Q: A tryptophan sits on a helix of the target, a nucleotidyltransferase from Verrucomicrobiota, with acidic residues close by. What does a nanobody make of that site? Here are the sequences, each numbered sequentially rather than by an antibody scheme.

Target: MNNPHFILQTLDRHLDHPVELTLYGRGALALGFPSHEAKHETTQDVDAIIPLVQLDELRADEQFWDARDATNAELAGRGLYLTHLFTDADVFLRPEWLRHRVPIPSSFPHLRLFRPATIDFILTKMMRGDDREDLSDIEFLLRQEPVTEAELRAAFACARVPEFQELHDAFRAAQPKVLQLARLLAGKS

Starting nanobody: QVQLVESGGGLVQAGGSLRLSCAASGRHSRILTMGWFRQAQGKEREFVATILRIDGKTYYTNSVKGRFTISRDDATNTVYLQMNSLKPEDTAIYYCAAELIGSFALAYRTDFYLYWGQGTQVTVSS

Modelled complex:
């Protein structure tokens, strides 16, 4: 069973109008690529990034919040949730990330799904430094869409990092490992 | 529509402890960020502590780290602020705040929060 798909299918059933969501995290790995790993399908929640420019519109959308509440109430007995809606201020992203988003094809009547572009998605996985699971997800991303070391260095130079010392340290720690992965995968061409 | 009601304020001697409570009612299940702010006489409302629902992570202003603990009880939809080793400079009206969106980066800002309680007075005497 693809848990992210089931969560979003349930949400869509409770919606009465079009809603745009930009997914990230394991749910976006499970849904945003032609192939994926089993561990991405078994994640128990779906997380989304809310662009700051869309925040007030989403806050005012009472039906969306009713639908989310109904979804979580319906799925609570199965331990499945639509839980975290972070702002783009909380996630490592390039400043122009929003216009580079990639649509996730779906047959949902109301939901219109996106994921970050692969470079931005990699940035979102650098927030815990050299975490093994995050680096594994970054390797998966690089296998889906090769990104050059030059493109990564450019992204690192312009990425927005929230102003917390631990996040800056994590970003610094992750960079050499991400570059190494990109070099290794490029050597296979 | 979410309503927040603070309680637990009062007068306490320096070095003492106090526990504030913030009970959420209405459509509270949609709240992803909750926090505490305080406003001393003649000063701006300032950030004290925040808690994110999804992972339970907490954040504190520097002046309260190690002394204050924010926590959440999901069964009662209540957020607490345990205040230990209180100092006279902790004297303020303490406000509970809540927001639909999860954010640690914006959680220190008063204009991030959609819902506010009426406040509860904490007075620390020497």
């Amino acid at each position: 069973m693809n848990n992210p798909h089931f969560i979003l299918q349930t949400l869509d059933r409770h919606l009465d109008h079009p809603v745009e969501l930009t997914l990230y995290g394991r749910g976006a790995l499970a849904l945003g690529f032609p192939s994926h790993e089993a561990k991405h399908e078994t994640t128990q929640d779906v997380d989304a990034i809310i662009p700051l420019v869309q925040l007030d519109e989403l806050r005012a959308d009472e039906q969306f919040w009713d639908a989310r509440d109904a979804t979580n109430a319906e799925l609570a007995g199965r331990g499945l949730y639509l839980t975290h809606l972070f702002t783009d201020a909380d996630v490592f992203l390039r400043p122009e990330w929003l216009r580079h988003r990639v649509p996730i094809p779906s047959s949902f009547p109301h939901l219109r799904l996106f994921r970050p572009a692969t470079i931005d998605f990699i940035l979102t996985k650098m927030m815990r430094g050299d975490d093994r699971e995050d680096l594994s997800d970054i390797e998966f991303l690089l296998r889906q869409e090769p990104v050059t070391e030059a493109e990564l260095r450019a992204a690192f130079a312009c990425a927005r990092v929230p102003e917390f010392q631990e996040l800056h340290d994590a970003f610094r720690a992750a960079q050499p490992k991400v570059l190494q992965l990109a070099r290794l995968l490029a050597g296979k061409s | 529509q979410v309503q927040l009601v603070e309680s637990g304020g009062g007068l306490v001697q320096a070095g003492g402890s106090l526990r504030l409570s913030c009970a959420a009612s209405g459509r509270h299940s949609r709240i992803l960020t909750m926090g505490w702010f305080r406003q001393a006489q003649g000063k701006e409302r300032e950030f004290v502590a925040t808690i994110l629902r999804i992972d339970g992570k907490t954040y504190y202003t520097n002046s309260v780290k190690g002394r204050f603990t924010i926590s959440r009880d999901d069964a009662t939809n209540t957020v607490y602020l345990q205040m230990n080793s209180l100092k006279p400079e902790d004297t303020a009206i303490y406000y509970c705040a809540a927001e639909l969106i999860g954010s640690f980066a914006l959680a220190y800002r008063t204009d991030f929060y959609l819902y506010w309680g009426q406040g509860t007075q904490v007075t620390v005497s020497s």

A: All structures and binding changes here are computed, not measured. The nanobody's CDR3 lies across that tryptophan, the target's W65, and reaches its L85 strand and D90 loop. CDR1 faces the target's acidic E62, D66 and D69, while CDR2 meets its H84 and F164. Each round alters the template, meaning the leading design at that point.

Q: What does G102R in CDR3 do?

A: It is predicted to be neutral, so the glycine stays. Both residues form a backbone hydrogen bond with the target's L85, and arginine also rests against target F86. The shared bond needs no side chain, which may explain the tolerance.

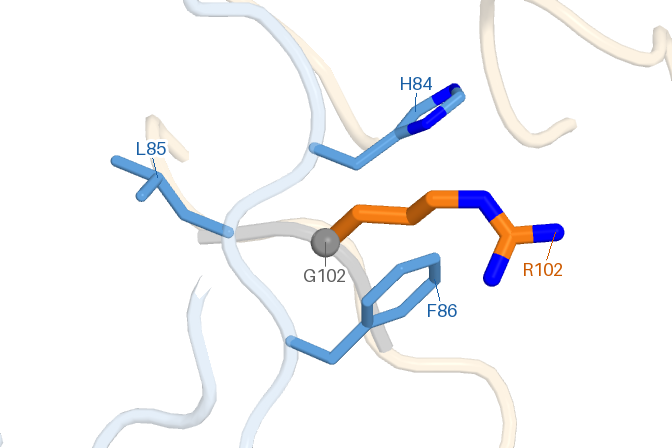
G102R near target H84, L85 and F86, with the old side chain gray, the new one orange and target residues blue. These views use one predicted model apiece and draw its polar contacts as dashes; the text goes by what most predictions agree on, which may be fewer bonds.

Q: And next door, S103H?

A: Predicted affinity is about the same, and the template stands. Serine's hydrogen bond to the target's D90 goes, and histidine only grazes that area. The binder's I101, F104 and L106 gain nonpolar contacts that may compensate, though L106 leaves target T87.

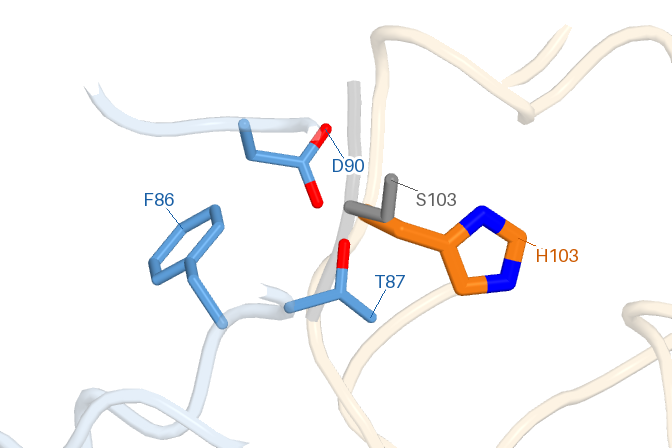
S103H with target F86, T87 and D90.

Q: How does L100F fare, also in CDR3?

A: The calculation has no real preference, so leucine remains. It lies against the target's R59 and W65, whereas phenylalanine merely brushes W65. The larger ring finds no useful stacking with the tryptophan.

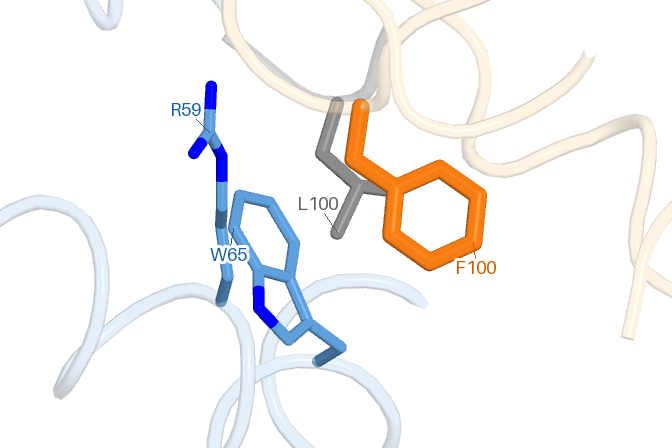
L100F beside target R59 and W65.

Q: What happens in CDR1 with R30G?

A: The predicted effect is negligible, and the change is not kept. Arginine forms salt bridges with the target's E62, D66 and D69 and leans on W65; glycine offers just a backbone hydrogen bond to target R68. Exposed salt bridges compete with water, so these may be worth less than they look.

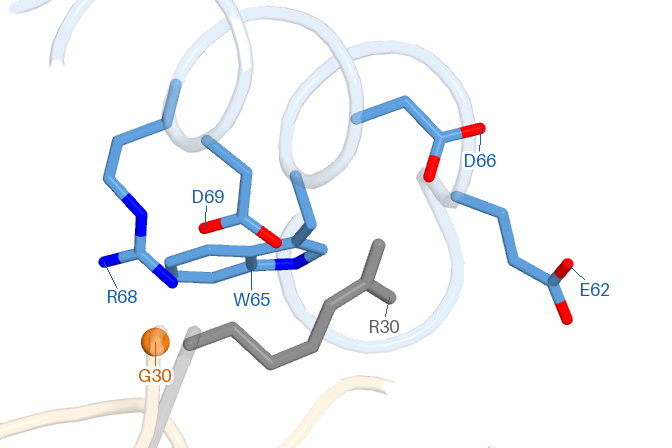
R30G among target E62, W65, D66, R68 and D69.

Q: What about F112M, late in CDR3?

A: Predicted affinity increases, and this becomes the template. Phenylalanine contributes a backbone hydrogen bond to the target's R59, while methionine settles against the target's helical L52 and L55. A flexible, nonpolar chain plausibly fits those leucines better than a rigid ring. The binder's D111 now bonds to R59, its I101 gains target F86, and its L106 trades target T87 for target L52.

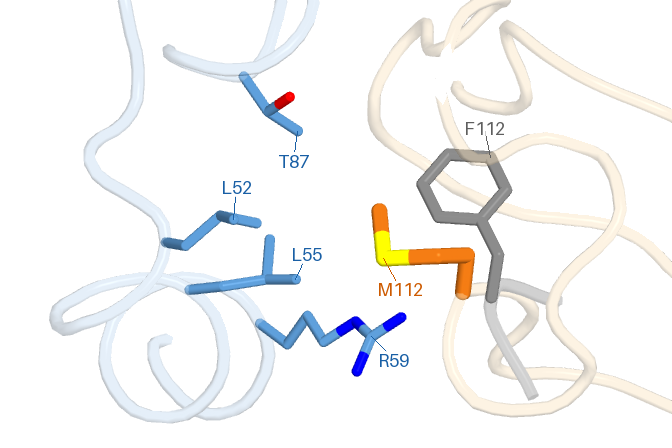
F112M with target L52, L55, R59 and T87.

Q: What does L100F do on this template?

A: Here it is predicted to be deleterious and is dropped. Either side chain touches the target's W65, and the binder even gains hydrogen bonds from Q1 to target E62 and from M112 to target R59. The contacts do not explain the decline, but a change evidently can depend on its background.

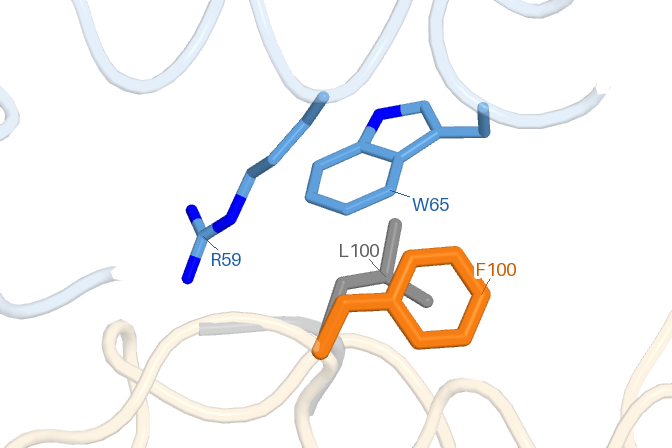
L100F, in the M112 background, near target R59 and W65.

Q: What comes of pairing L32Q in CDR1 with S103H?

A: The pair is favored by the calculation, and both enter the template. Leucine's contact with the target's L85 gives way to a glutamine that skims target R68 and T83, while the binder's I101 picks up L85. Histidine again gives up the hydrogen bond to target D90. S103H alone is neutral on the earlier template, but L32Q is never tested alone, so neither can claim the gain.

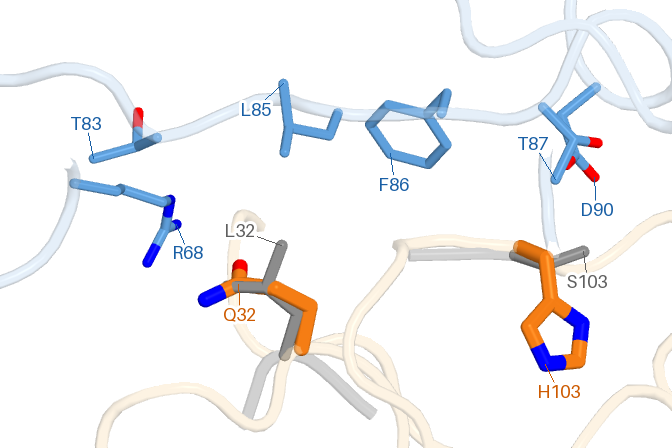
L32Q and S103H with target R68, T83, L85, F86, T87 and D90.

Q: How about E99D with R109T, both in CDR3?

A: Predicted affinity decreases, so neither is kept. Aspartate preserves glutamate's salt bridge to the target's R59, and position 109 has no lasting target contact either way. A shorter acid might strain the bridge, or the arginine might support the loop; this round cannot separate them.

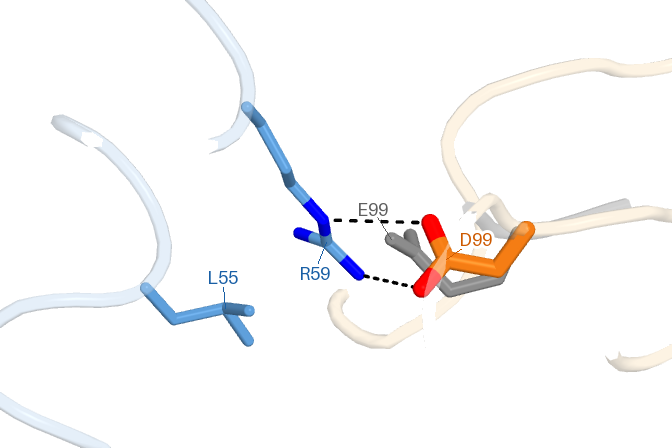
The E99D change near target L55 and R59.

Q: In CDR2, what does I54L do?

A: Predicted affinity hardly moves, and isoleucine stays. It touches the target's H84 and F86, while leucine touches T83 and H84. Side chains of the same size and character seem to exchange one modest contact for another.

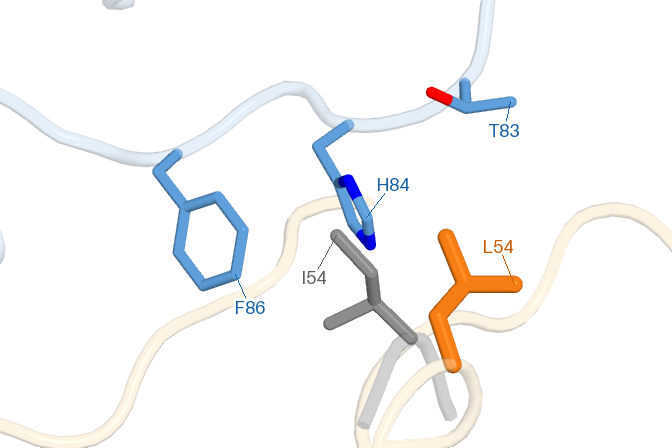
I54L alongside target T83, H84 and F86.

Q: And L100V together with I101L?

A: The predicted effect is negative, leaving the template as it is. Valine still meets the target's W65. Leucine at 101 keeps isoleucine's contacts with target I50, L55, W65 and L85 but loses F86. Shape may matter in this nonpolar pocket, though either change could be responsible.

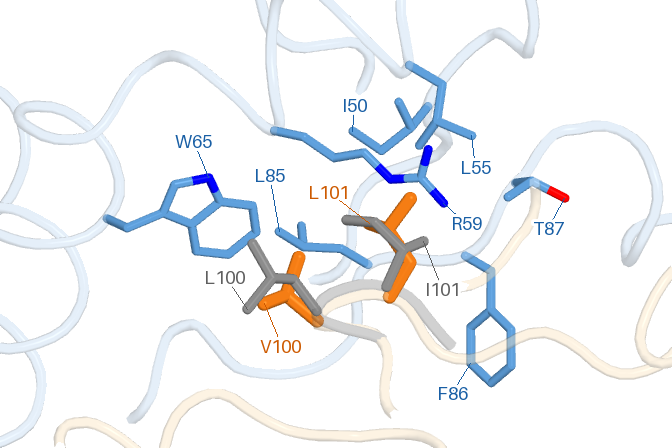
L100V and I101L with target I50, L55, R59, W65, L85, F86 and T87.

Q: Back in CDR1, what is the result of R30W?

A: It is predicted to be beneficial and joins the template. Arginine's salt bridges disappear, and tryptophan lies against the target's T83 while making a backbone hydrogen bond to R68. The binder's H28 now meets target W65 and D66 and hydrogen-bonds to D69, although its I101 loses target L85. Glycine also bonds to R68 without a gain, so the ring's contact or the resettled loop probably makes the difference.

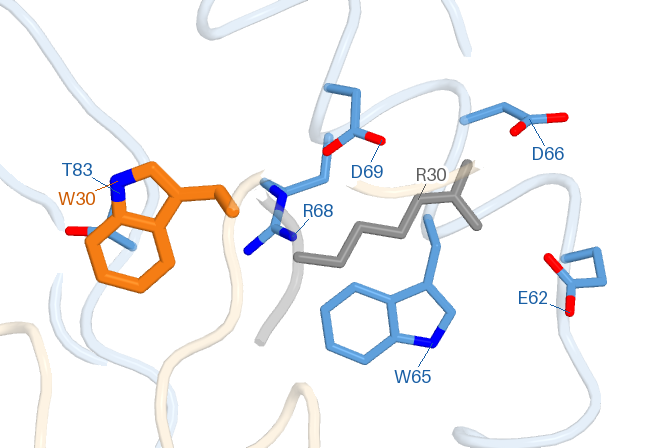
R30W with target E62, W65, D66, R68, D69 and T83.

Q: What does F104K do in CDR3?

A: Predicted affinity is lower, and phenylalanine is retained. Its ring nestles among the target's F86, D90, P162, F164 and L167. Lysine keeps the backbone hydrogen bond to D90 but loses P162 and L167, suggesting that a slim, charged chain fills this largely nonpolar pocket poorly. CDR1 contacts shift too, with the binder's R27 losing its salt bridge to target E62.

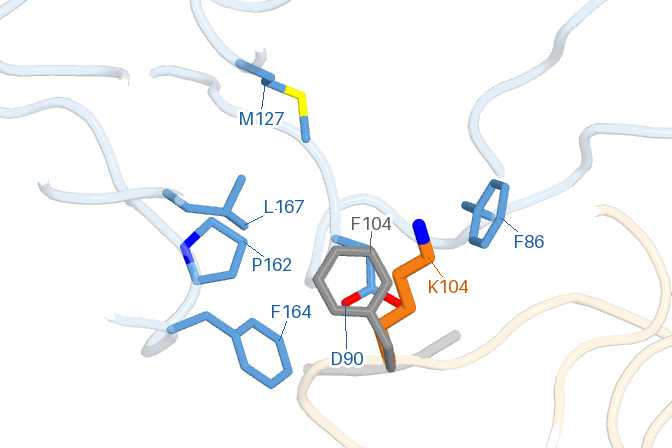
F104K among target F86, D90, M127, P162, F164 and L167.

Q: And L106G, further along the loop?

A: Predicted affinity decreases sharply, so the leucine stays. It covers the target's L52 and A89, while glycine makes only glancing contact with target D90. Removing the side chain likely leaves nonpolar surface uncovered and may also loosen the loop.

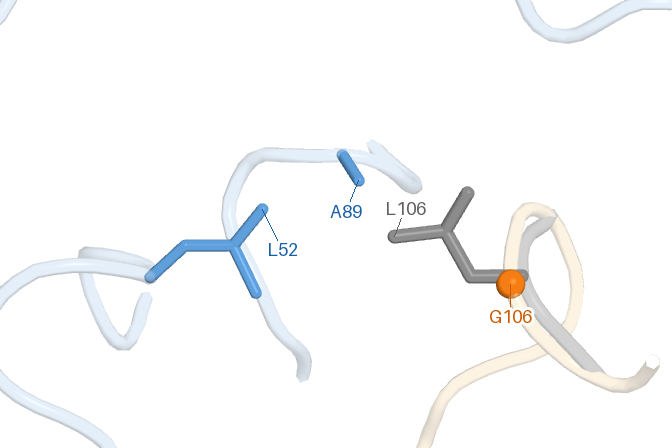
L106G near target L52 and A89.

Q: What about the nanobody's own L52, in CDR2, with L52S?

A: The calculation disfavors it, and the template is unchanged. Leucine rests on the target's F86, whereas serine has no persistent target contact. The binder's Q32 also loses F86, and its R27 loses target E62. A small polar residue seems a poor partner for that aromatic ring.

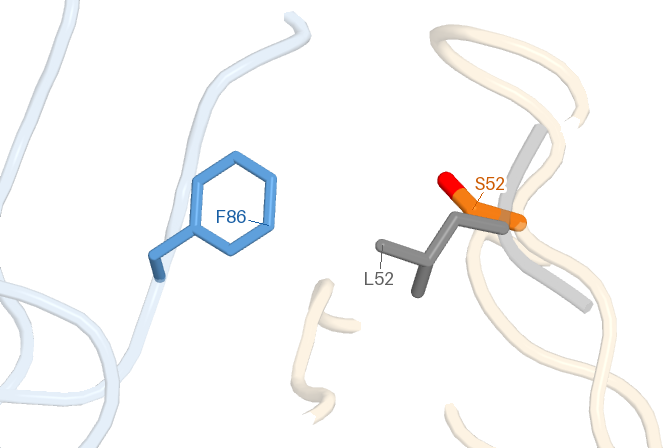
The binder's L52S beside target F86.

Q: What does F104Y give?

A: The predicted effect is neutral, and phenylalanine remains. Tyrosine keeps the same pocket contacts and adds a hydrogen bond to the backbone of the target's D90. Set beside the lysine result, this suggests that the ring matters and the hydroxyl adds little.

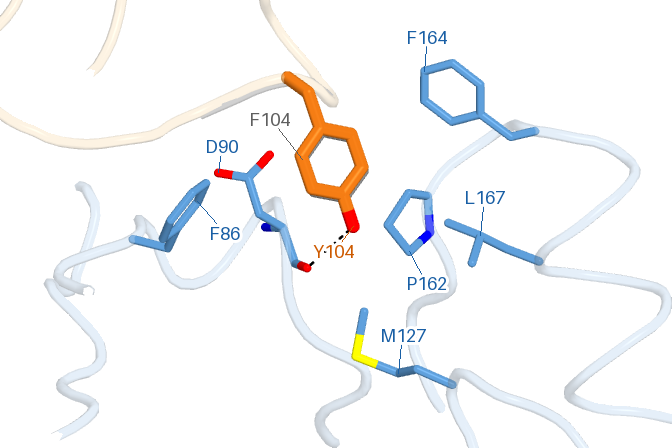
F104Y among target F86, D90, M127, P162, F164 and L167.

Q: And Q32L combined with L100F?

A: The combination is predicted to be deleterious and is set aside. In this template, glutamine hydrogen-bonds to the backbone of the target's T83 and touches F86; leucine exchanges both for target L85. Position 100 still meets target W65, but CDR1 rearranges, with the binder's H28 leaving W65 and D66. Since L100F alone is disfavored on an earlier template, the loss cannot be pinned on Q32L.

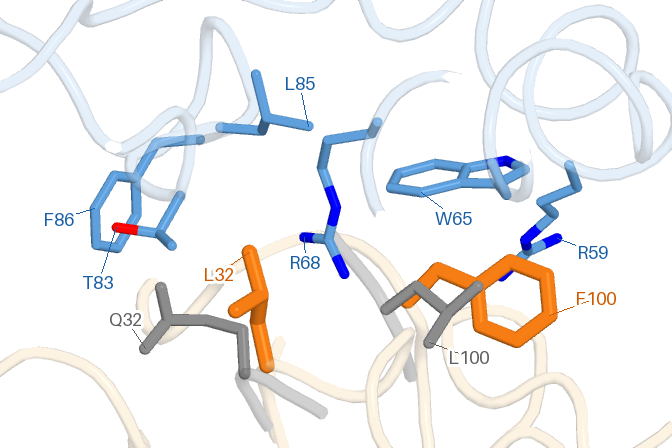
Q32L and L100F with target R59, W65, R68, T83, L85 and F86.

Q: Which design comes out ahead overall?

A: The one carrying R30W, L32Q, S103H and F112M. Its predicted affinity is much higher than the starting nanobody's, and its interface is modelled with confidence.

Final nanobody: QVQLVESGGGLVQAGGSLRLSCAASGRHSWIQTMGWFRQAQGKEREFVATILRIDGKTYYTNSVKGRFTISRDDATNTVYLQMNSLKPEDTAIYYCAAELIGHFALAYRTDMYLYWGQGTQVTVSS

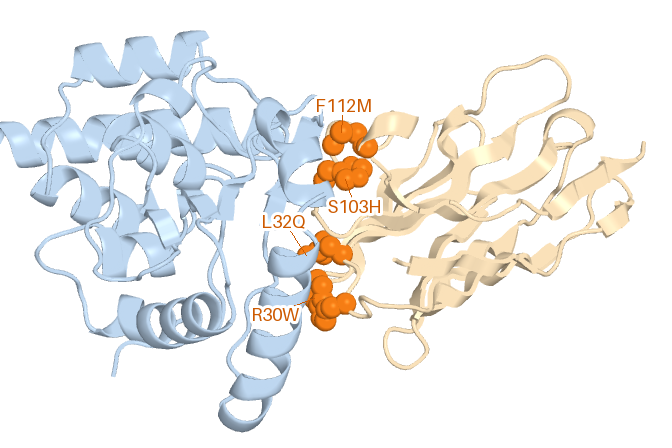
The final complex, with the target pale blue, the binder pale orange and side chains that differ from the start as orange spheres.

Q: So what does this target want from a binder?

A: The predictions favor well-fitted nonpolar side chains, chiefly on CDR3. That means an aromatic ring at binder position 104 for the pocket around target P162, F164 and L167, leucine at 106 over target L52 and A89, and methionine at 112 against target L52 and L55. The binder's L100 and I101 suit the area around target W65, and its L52 covers target F86.

Around these, the favored design has backbone hydrogen bonds to target L85, T87 and D90, and a salt bridge from its E99 to target R59. In CDR1, tryptophan at 30 is preferred to arginine despite the acidic helix, which the binder's R27 and H28 engage. Q32 and H103 are supported as a pair.

The predictions argue against stripping the side chain from binder position 106 above all, and also against lysine at 104, serine at 52 and phenylalanine at 100. Even the conservative-looking L100V and I101L are disfavored together, as is E99D with R109T.